Designing a minibinder against the cell division protein ZapA

The starting design is an 85-residue minibinder with three helices, two of which lie against its target, the cell division protein ZapA from Spirochaetales. Every structure and binding effect described here is computed, not measured.

Target sequence: MGKLKIEMLGTSFTIQANEDNEYLEKLLGYYKRITDDVNKIDSIKNPLQTAILSGIMICDELYKEKQAKVAMENGEYVPVENDMDTLEIERRTQNMIDKIDKVL

Starting design: SLSEEERERVLREGGRAYDAAARELNEKARRTDSPRRLRLYIRALILGKRVGETFVARILEAKSESQVEAIMGYFGQALELYRAL

Predicted starting complex, target first:
């Protein structure tokens, strides 16, 4: 039985779960990283909005992972349905950063 | 050569361009009911801030008007990418 002290988004509380402490700390660390990214968005102004949006982003990741697993088990190609996904804009952004850096 | 007045003008112009793109992304993020699109807009906002920091740093280090124009051009291309999402 593991215990996790949660201190984030203006609140503090402790939970217990049938997991070891190391696992619980990894989950919290992952979630904190997501909420830190969401907190950088100007339109998000309060902790409740941050928490809700962070949860939706995790649901999206889980849903996509489940779809990819089903497709692999069926022997199907898992297509990228959107040309401009997060990986693509990150790659193109880094390319632009590199070009800016090389001007000097 | 590059004057400090010209450098300050370029930084203001870039800042206004970033603010316009960020406002558009924030409005799209508020309106969408698609978690995939929401994630995309949020990532674009974060990436736009990163390229903006690079833009500022390199404009401050630029020595010539041609360097400034090239940096502004690449920065503008990045902003157009985000505005097209």
């Amino acid at each position: 039985m593991g215990k996790l002290k949660i201190e984030m988004l203006g609140t503090s509380f402790t939970i217990q779960a049938n997991e070891d402490n190391e696992y619980l700390e990894k989950l919290l660390g992952y979630y904190k990283r997501i909420t830190d990214d969401v907190n950088k968005i100007d339109s998000i102004k309060n902790p409740l909005q941050t928490a809700i949006l962070s949860g939706i982003m995790i649901c999206d990741e889980l849903y996509k992972e489940k779809q990819a697993k089903v497709a692999m088990e069926n022997g199907e190609y898992v297509p990228v349905e959107n040309d401009m996904d997060t990986l693509e804009i990150e790659r193109r952004t880094q390319n632009m950063i590199d070009k800016i850096d090389k001007v000097l | 050569s590059l004057s400090e007045e010209e450098r300050e003008r370029v930084l203001r112009e870039g800042g206004r361009a970033y603010d316009a793109a960020a406002r558009e992304l924030n409005e799209k993020a508020r309106r969408t009911d698609s978690p995939r699109r929401l994630r995309l807009y949020i990532r674009a906002l974060i990436l736009g801030k990163r390229v903006g920091e690079t833009f500022v740093a390199r404009i401050l280090e630029a020595k010539s008007e041609s360097q400034v124009e090239a940096i502004m051009g690449y920065f503008g291309q990045a902003l157009e990418l985000y505005r097209a999402l």

The binder's second helix runs along a target helix extending from Thr86 to Val103, and also reaches target Asp37, Ile41, Leu53 and Ile56. The third helix covers a largely nonpolar strip that includes target Met84, Met96, Ile100 and Val103. Each candidate is made from, and compared with, the current lead: the best design so far, initially the starting design.

1. What does R58G/L81I do? Prediction: Binding is essentially unchanged, and neither substitution is kept. In helix 2, Arg58 forms a salt bridge with target Asp101 and rests against Ile100 and Leu104, whereas glycine only grazes Leu104. In helix 3, Ile81 retains target Arg92 but loses Met84. The lost contacts appear dispensable in this setting.

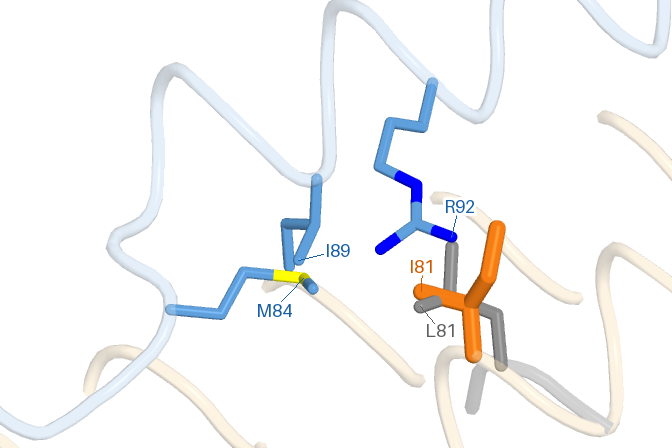
L81I beside target Met84, Ile89 and Arg92, with the old side chain gray, the new one orange and target residues blue. These views use one predicted model apiece and draw its polar contacts as dashes; some don't hold up in repeat predictions, and the text doesn't count them.

2. Does the charge reversal E27R matter? Prediction: The effect is about neutral, so Glu27 stays. Neither side chain makes a lasting target contact from this helix 1 position, which probably explains the indifference to charge.

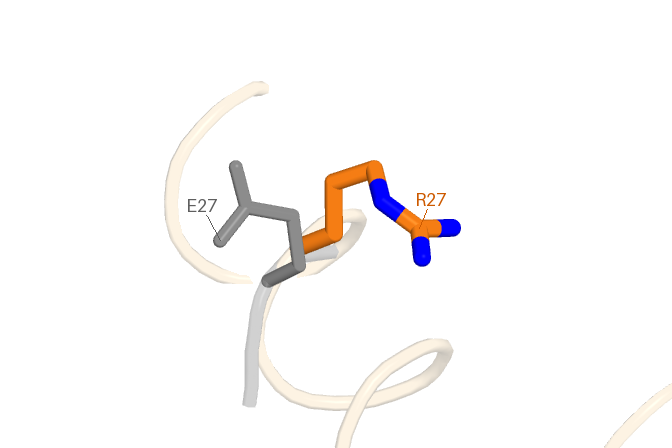
E27R, with no target residue near enough to draw.

3. How does I46K/L81R/Y82V fare? Prediction: It underperforms badly in silico and is dropped. In the current lead, Ile46 touches target Asp37, Leu81 lies against target Met84 and Arg92, and Tyr82 hydrogen-bonds to target Thr93. The candidate cannot be placed reliably. Valine lacks the hydroxyl for that bond, and Arg81 could repel target Arg92, but neither explanation is tested alone.

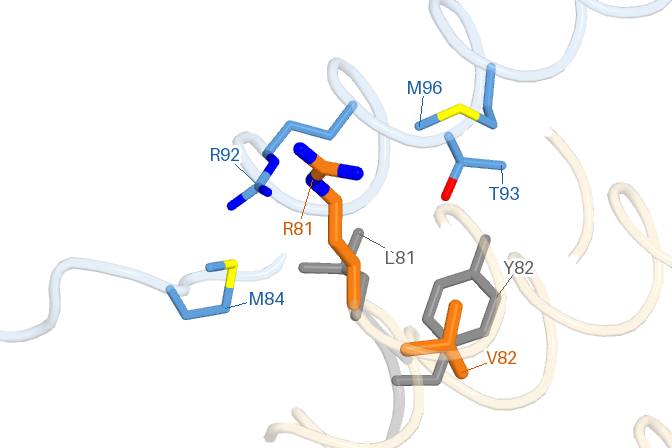
L81R and Y82V overlaid on the earlier pose, with target Met84, Arg92, Thr93 and Met96.

4. What follows from R36D/I42Y/I71M? Prediction: Affinity holds roughly level, and the current lead stands. In helix 2, Asp36 gives up target Lys64 but adds a hydrogen bond to Asn82, while Tyr42 loses the contact with target Ile41. In helix 3, Met71 trades target Ile100 for Leu104. Elsewhere, binder Lys49 gains a salt bridge to target Asp42 and binder Arg50 loses its hydrogen bond to target Gln94. Gains and losses may cancel.

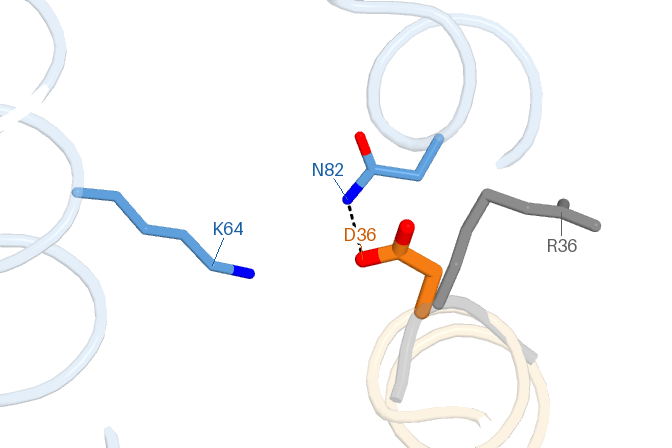
R36D near target Lys64 and Asn82, with the old binder overlaid on the new pose.

5. What is the effect of R36Q/F75L/Q77M? Prediction: The effect is negative, and the set is discarded. Beforehand, Arg36 contacts target Lys64 and Asn82, while in helix 3 Phe75 brushes target Ile100 and Gln77 meets target Met96. The new arrangement is uncertain, so contacts cannot show which substitution is responsible.

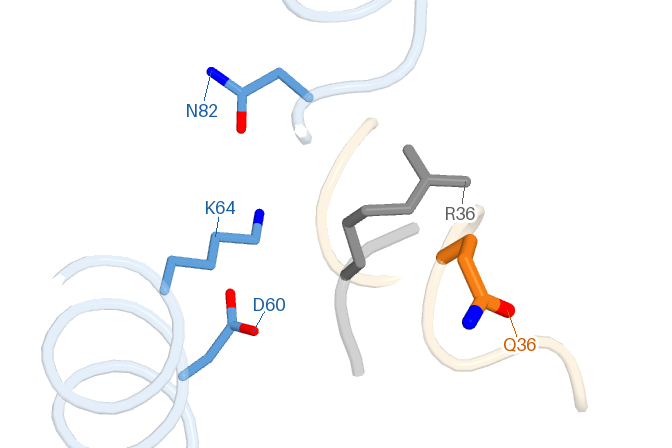
R36Q with target Asp60, Lys64 and Asn82.

6. How does L38R compare? Prediction: Binding is about the same, and Leu38 is retained. This helix 2 leucine sits against target Leu53, whereas arginine finds no steady partner. That nonpolar contact seems to contribute little at this stage.

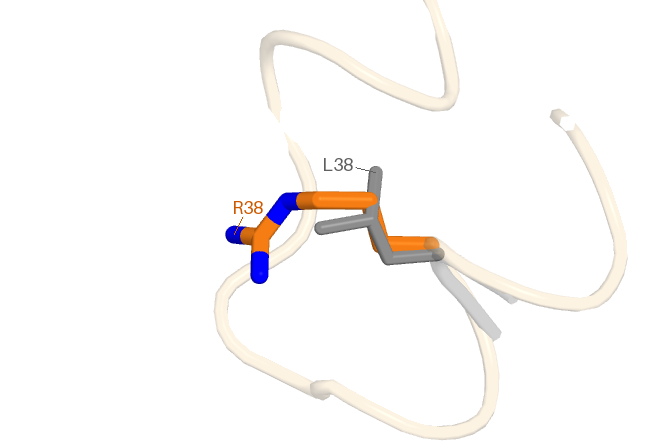
L38R, with the old binder overlaid on the new pose and no target residue close enough to show.

7. What happens with R39I/I46E/L85F? Prediction: Affinity falls, so none is kept. Ile39 in helix 2 contacts target Met57, where arginine lay against Thr86 and near the like-charged Lys64. Phe85, at the binder's end, preserves contacts with target Met84 and Ile89. Glu46 loses target Asp37 and only skims Lys40. An acid may be unwelcome so near that aspartate, though the other substitutions could also be at fault.

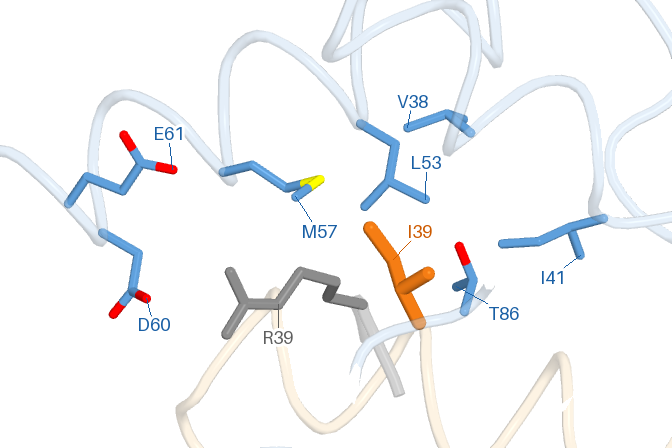
R39I among target Val38, Ile41, Leu53, Met57, Asp60, Glu61 and Thr86.

8. Where does R39Q/L47W/A78Q stand? Prediction: It is inferior by the score and is set aside. Gln39 now meets target Met57 and Asp60, Trp47 keeps leucine's contacts with target Ile89, Glu90 and Thr93, and Gln78 in helix 3 adds a hydrogen bond to target Thr93. Some packing elsewhere disappears. As in candidate 7, removing Arg39 is a possible cause.

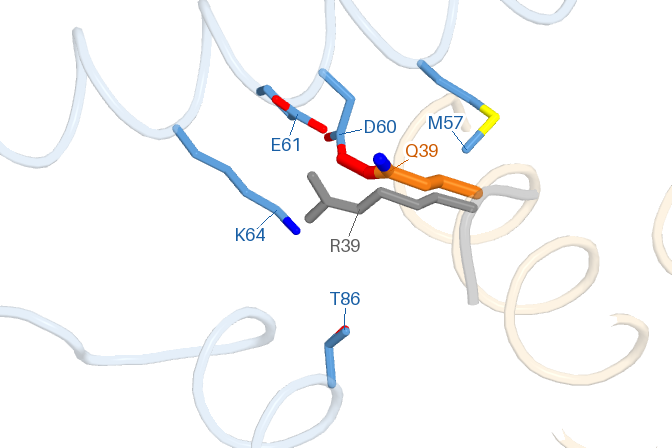
R39Q with target Met57, Asp60, Glu61, Lys64 and Thr86.

9. Does L85I make a difference? Prediction: Binding is practically unchanged, and Leu85 stays. Isoleucine holds on to target Ile89 but lets go of Met84, suggesting that the binder's last position tolerates this modest change of nonpolar shape.

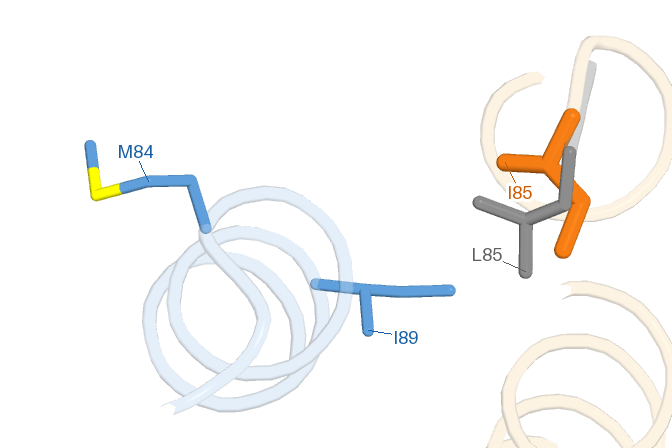
L85I beside target Met84 and Ile89.

10. What comes of V51H/L85M? Prediction: Affinity falls steeply, and the pair is rejected. Val51 in helix 2 rests on target Ile97, and Leu85 on target Met84 and Ile89, but the candidate has no dependable placement. A larger, more polar histidine may fit poorly against Ile97, although its effect cannot be separated from the methionine's.

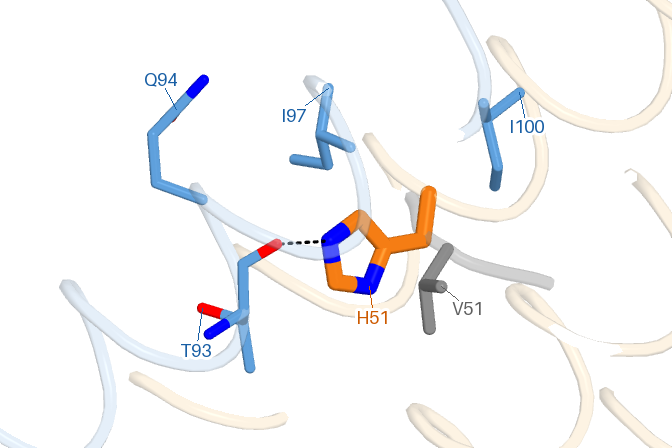
V51H with target Thr93, Gln94, Ile97 and Ile100.

11. How does P35L/Y74W fare? Prediction: It outperforms the current lead in silico and replaces it. Near the start of helix 2, Leu35 contacts target Asp60, where proline touched Ile56. In helix 3, Trp74 keeps target Met96 and Ile100, exchanges Lys99 and Val103 for Ile97, and hydrogen-bonds to the Met96 backbone. An indole offers both a broad nonpolar face and an NH donor, which plausibly suits this patch, but either substitution could supply the gain.

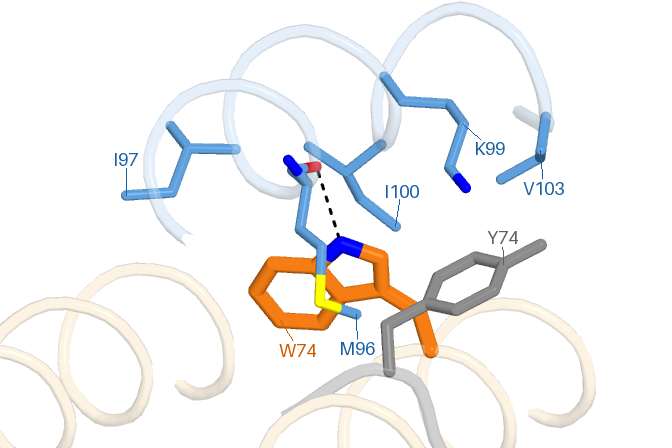
Y74W with target Met96, Ile97, Lys99, Ile100 and Val103.

12. What does L35K/I46F/L81Q do? Prediction: Binding is greatly reduced, and the current lead stands. There, Leu35 touches target Asp60, Ile46 touches target Lys40, and Leu81 nestles among target Met84, Ile89 and Arg92. The candidate's position is unresolved. Added bulk at 46 or lost nonpolar character at 35 or 81 might be responsible.

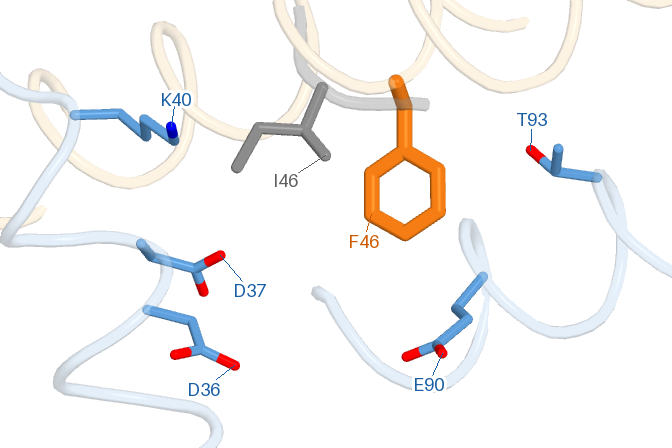
I46F overlaid on the earlier pose, with target Asp36, Asp37, Lys40, Glu90 and Thr93.

13. What happens with I42A/I46V/R58Y? Prediction: Affinity rises, and all three helix 2 substitutions are carried forward. Ala42 still meets target Asp37 and Ile41, Val46 still meets target Lys40, and binder Leu45 now reaches that lysine too. Tyr58 replaces the salt bridge to target Asp101 with a hydrogen bond and lies against Ile100, Asp101 and Leu104. Smaller side chains may let the helix settle while the ring covers more surface, but the credit belongs to the set.

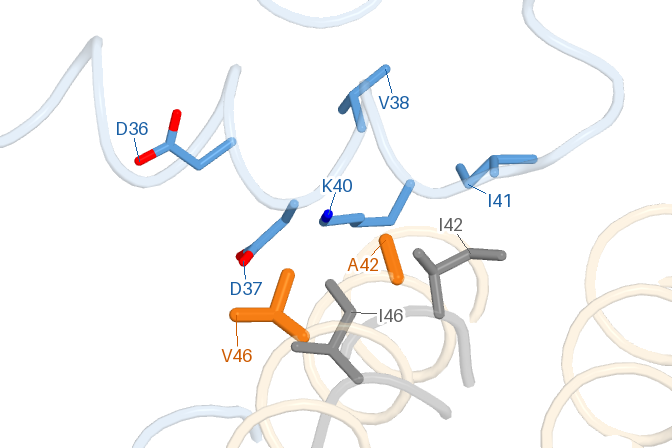
I42A and I46V with target Asp36, Asp37, Val38, Lys40 and Ile41.

14. What is the effect of R43L? Prediction: The effect is strongly negative, so leucine is rejected. From helix 2, Arg43 forms salt bridges to target Asp37 and Glu90, linking two target helices. Leucine can form neither, and no reliable bound arrangement emerges. This acidic pair appears to need a positive partner.

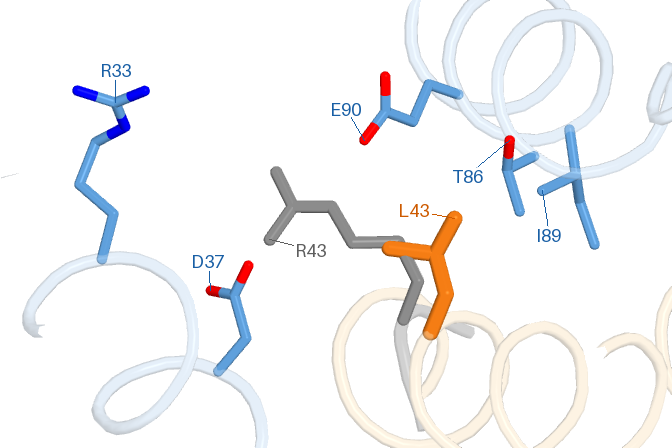
R43L with target Arg33, Asp37, Thr86, Ile89 and Glu90.

15. How does R39M compare? Prediction: Binding is reduced, and Arg39 stays. In the current lead, this arginine now lies against target Ile34, Asp37 and Met57 and forms salt bridges with Asp37 and Glu61. Methionine preserves the packing but loses both bridges, pointing to charge as the useful feature. This agrees with candidates 7 and 8, which also neutralize the position.

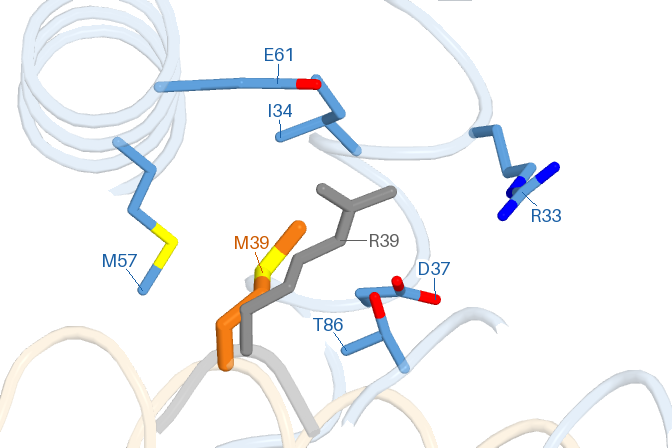
R39M with target Arg33, Ile34, Asp37, Met57, Glu61 and Thr86.

16. Where does A42K/L85V stand? Prediction: By the score it is far inferior, and it is dropped. Ala42 fits against target Asp37 and Ile41, but lysine makes no stable contact, and the shorter Val85 scarcely reaches target Met84 and Ile89. Binder Asn26 also loses its hold on target Asp42. Lysine may disturb the local fit, though size alone is a doubtful explanation, since candidate 4 tolerates tyrosine here, and Val85 may share the blame.

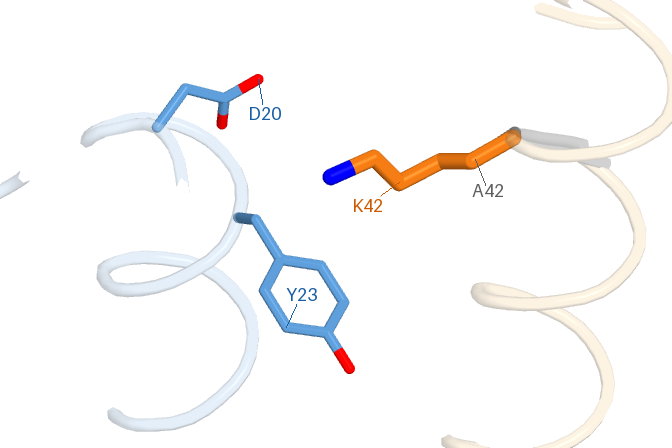
A42K with target Asp20 and Tyr23, the old binder overlaid on the new pose.

17. What follows from R43K? Prediction: Binding is improved, and this becomes the current lead. Lys43 keeps the salt bridges to target Asp37 and Glu90 and the contact with Thr86, without arginine's close approach to target Arg33. Retaining the attraction while easing that repulsion is the likely benefit.

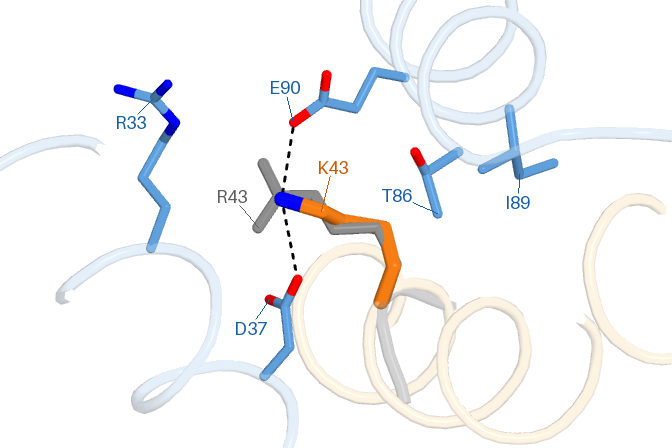
R43K with target Arg33, Asp37, Thr86, Ile89 and Glu90.

18. What does K43E do? Prediction: Affinity falls sharply, so Lys43 stays. Glutamate still touches target Asp37 and Thr86, but puts a negative charge beside Asp37 and Glu90 in place of the salt bridges. Together with leucine, arginine and lysine, it supports the inference that this position needs a positive charge.

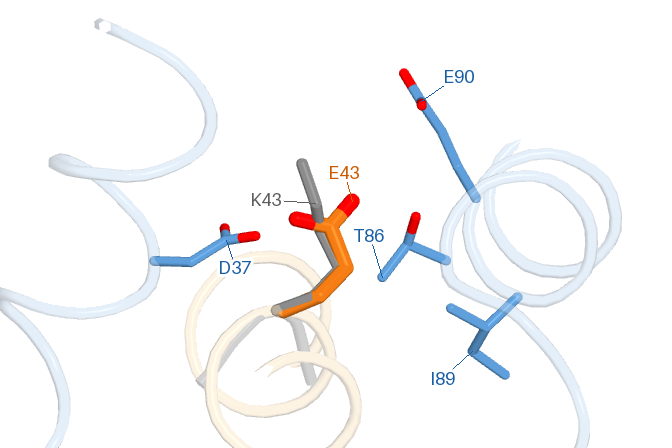
K43E with target Asp37, Thr86, Ile89 and Glu90.

19. How does N26M fare? Prediction: The candidate underperforms by a wide margin in silico and is not kept. Asn26 in helix 1 rests against target Asp42 and hydrogen-bonds to its backbone, whereas methionine has no steady contact. Binder Arg36, Leu38 and Leu45 also lose contacts with target Met84, Leu53 and Lys40, respectively. The small amide may therefore help position the binder by fastening it to a target loop.

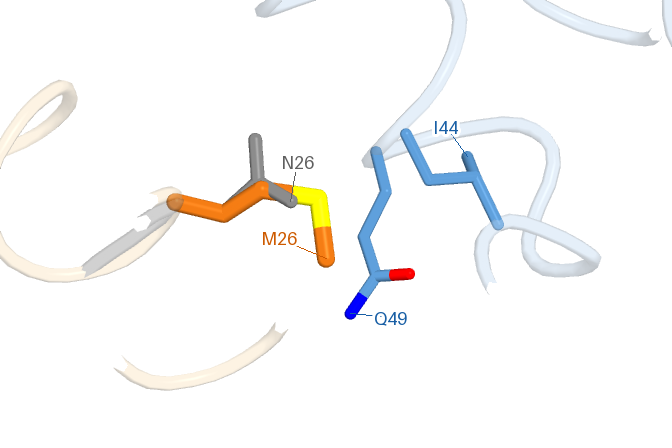
N26M with target Ile44 and Gln49, the old binder overlaid on the new pose.

The best design overall is candidate 17, which carries P35L/I42A/R43K/I46V/R58Y/Y74W. Its predicted binding is greatly improved over the start, and its interface is modelled with confidence.

Final design: SLSEEERERVLREGGRAYDAAARELNEKARRTDSLRRLRLYAKALVLGKRVGETFVAYILEAKSESQVEAIMGWFGQALELYRAL

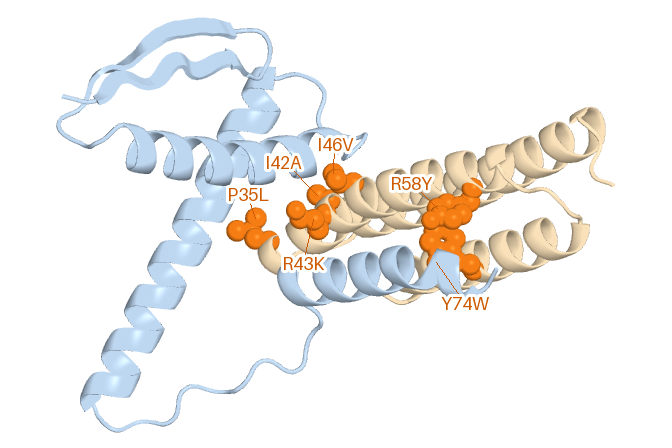
The whole final complex, with the target pale blue, the binder pale orange and side chains that differ from the start as orange spheres.

What does this target want from a binder? The predictions most clearly favor well-placed polar anchors, each tested by single substitutions. Binder position 43 calls for a positive charge between target Asp37 and Glu90, with lysine preferred to arginine. Position 39 favors arginine, which pairs with target Glu61 in the final model. Position 26 favors asparagine, hydrogen-bonded to the backbone of target Asp42.

Along the target's nonpolar strip, the predictions favor aromatic side chains that also hydrogen-bond: Trp74 by target Met96 and Tyr58 by target Asp101. Small side chains at binder positions 42 and 46 appear to suit the surface around target Asp37, Lys40 and Ile41. These preferences come from combined substitutions and are less certain. Binder Leu47, Leu81, Tyr82 and Leu85 complete the cover over target Met84, Ile89 and Thr93.

The predictions argue against leucine or an acid at 43, a neutral residue at 39 and methionine at 26. More tentatively, they disfavor lysine at 42, charged or bulky residues at 46, histidine at 51 and polar residues at 81.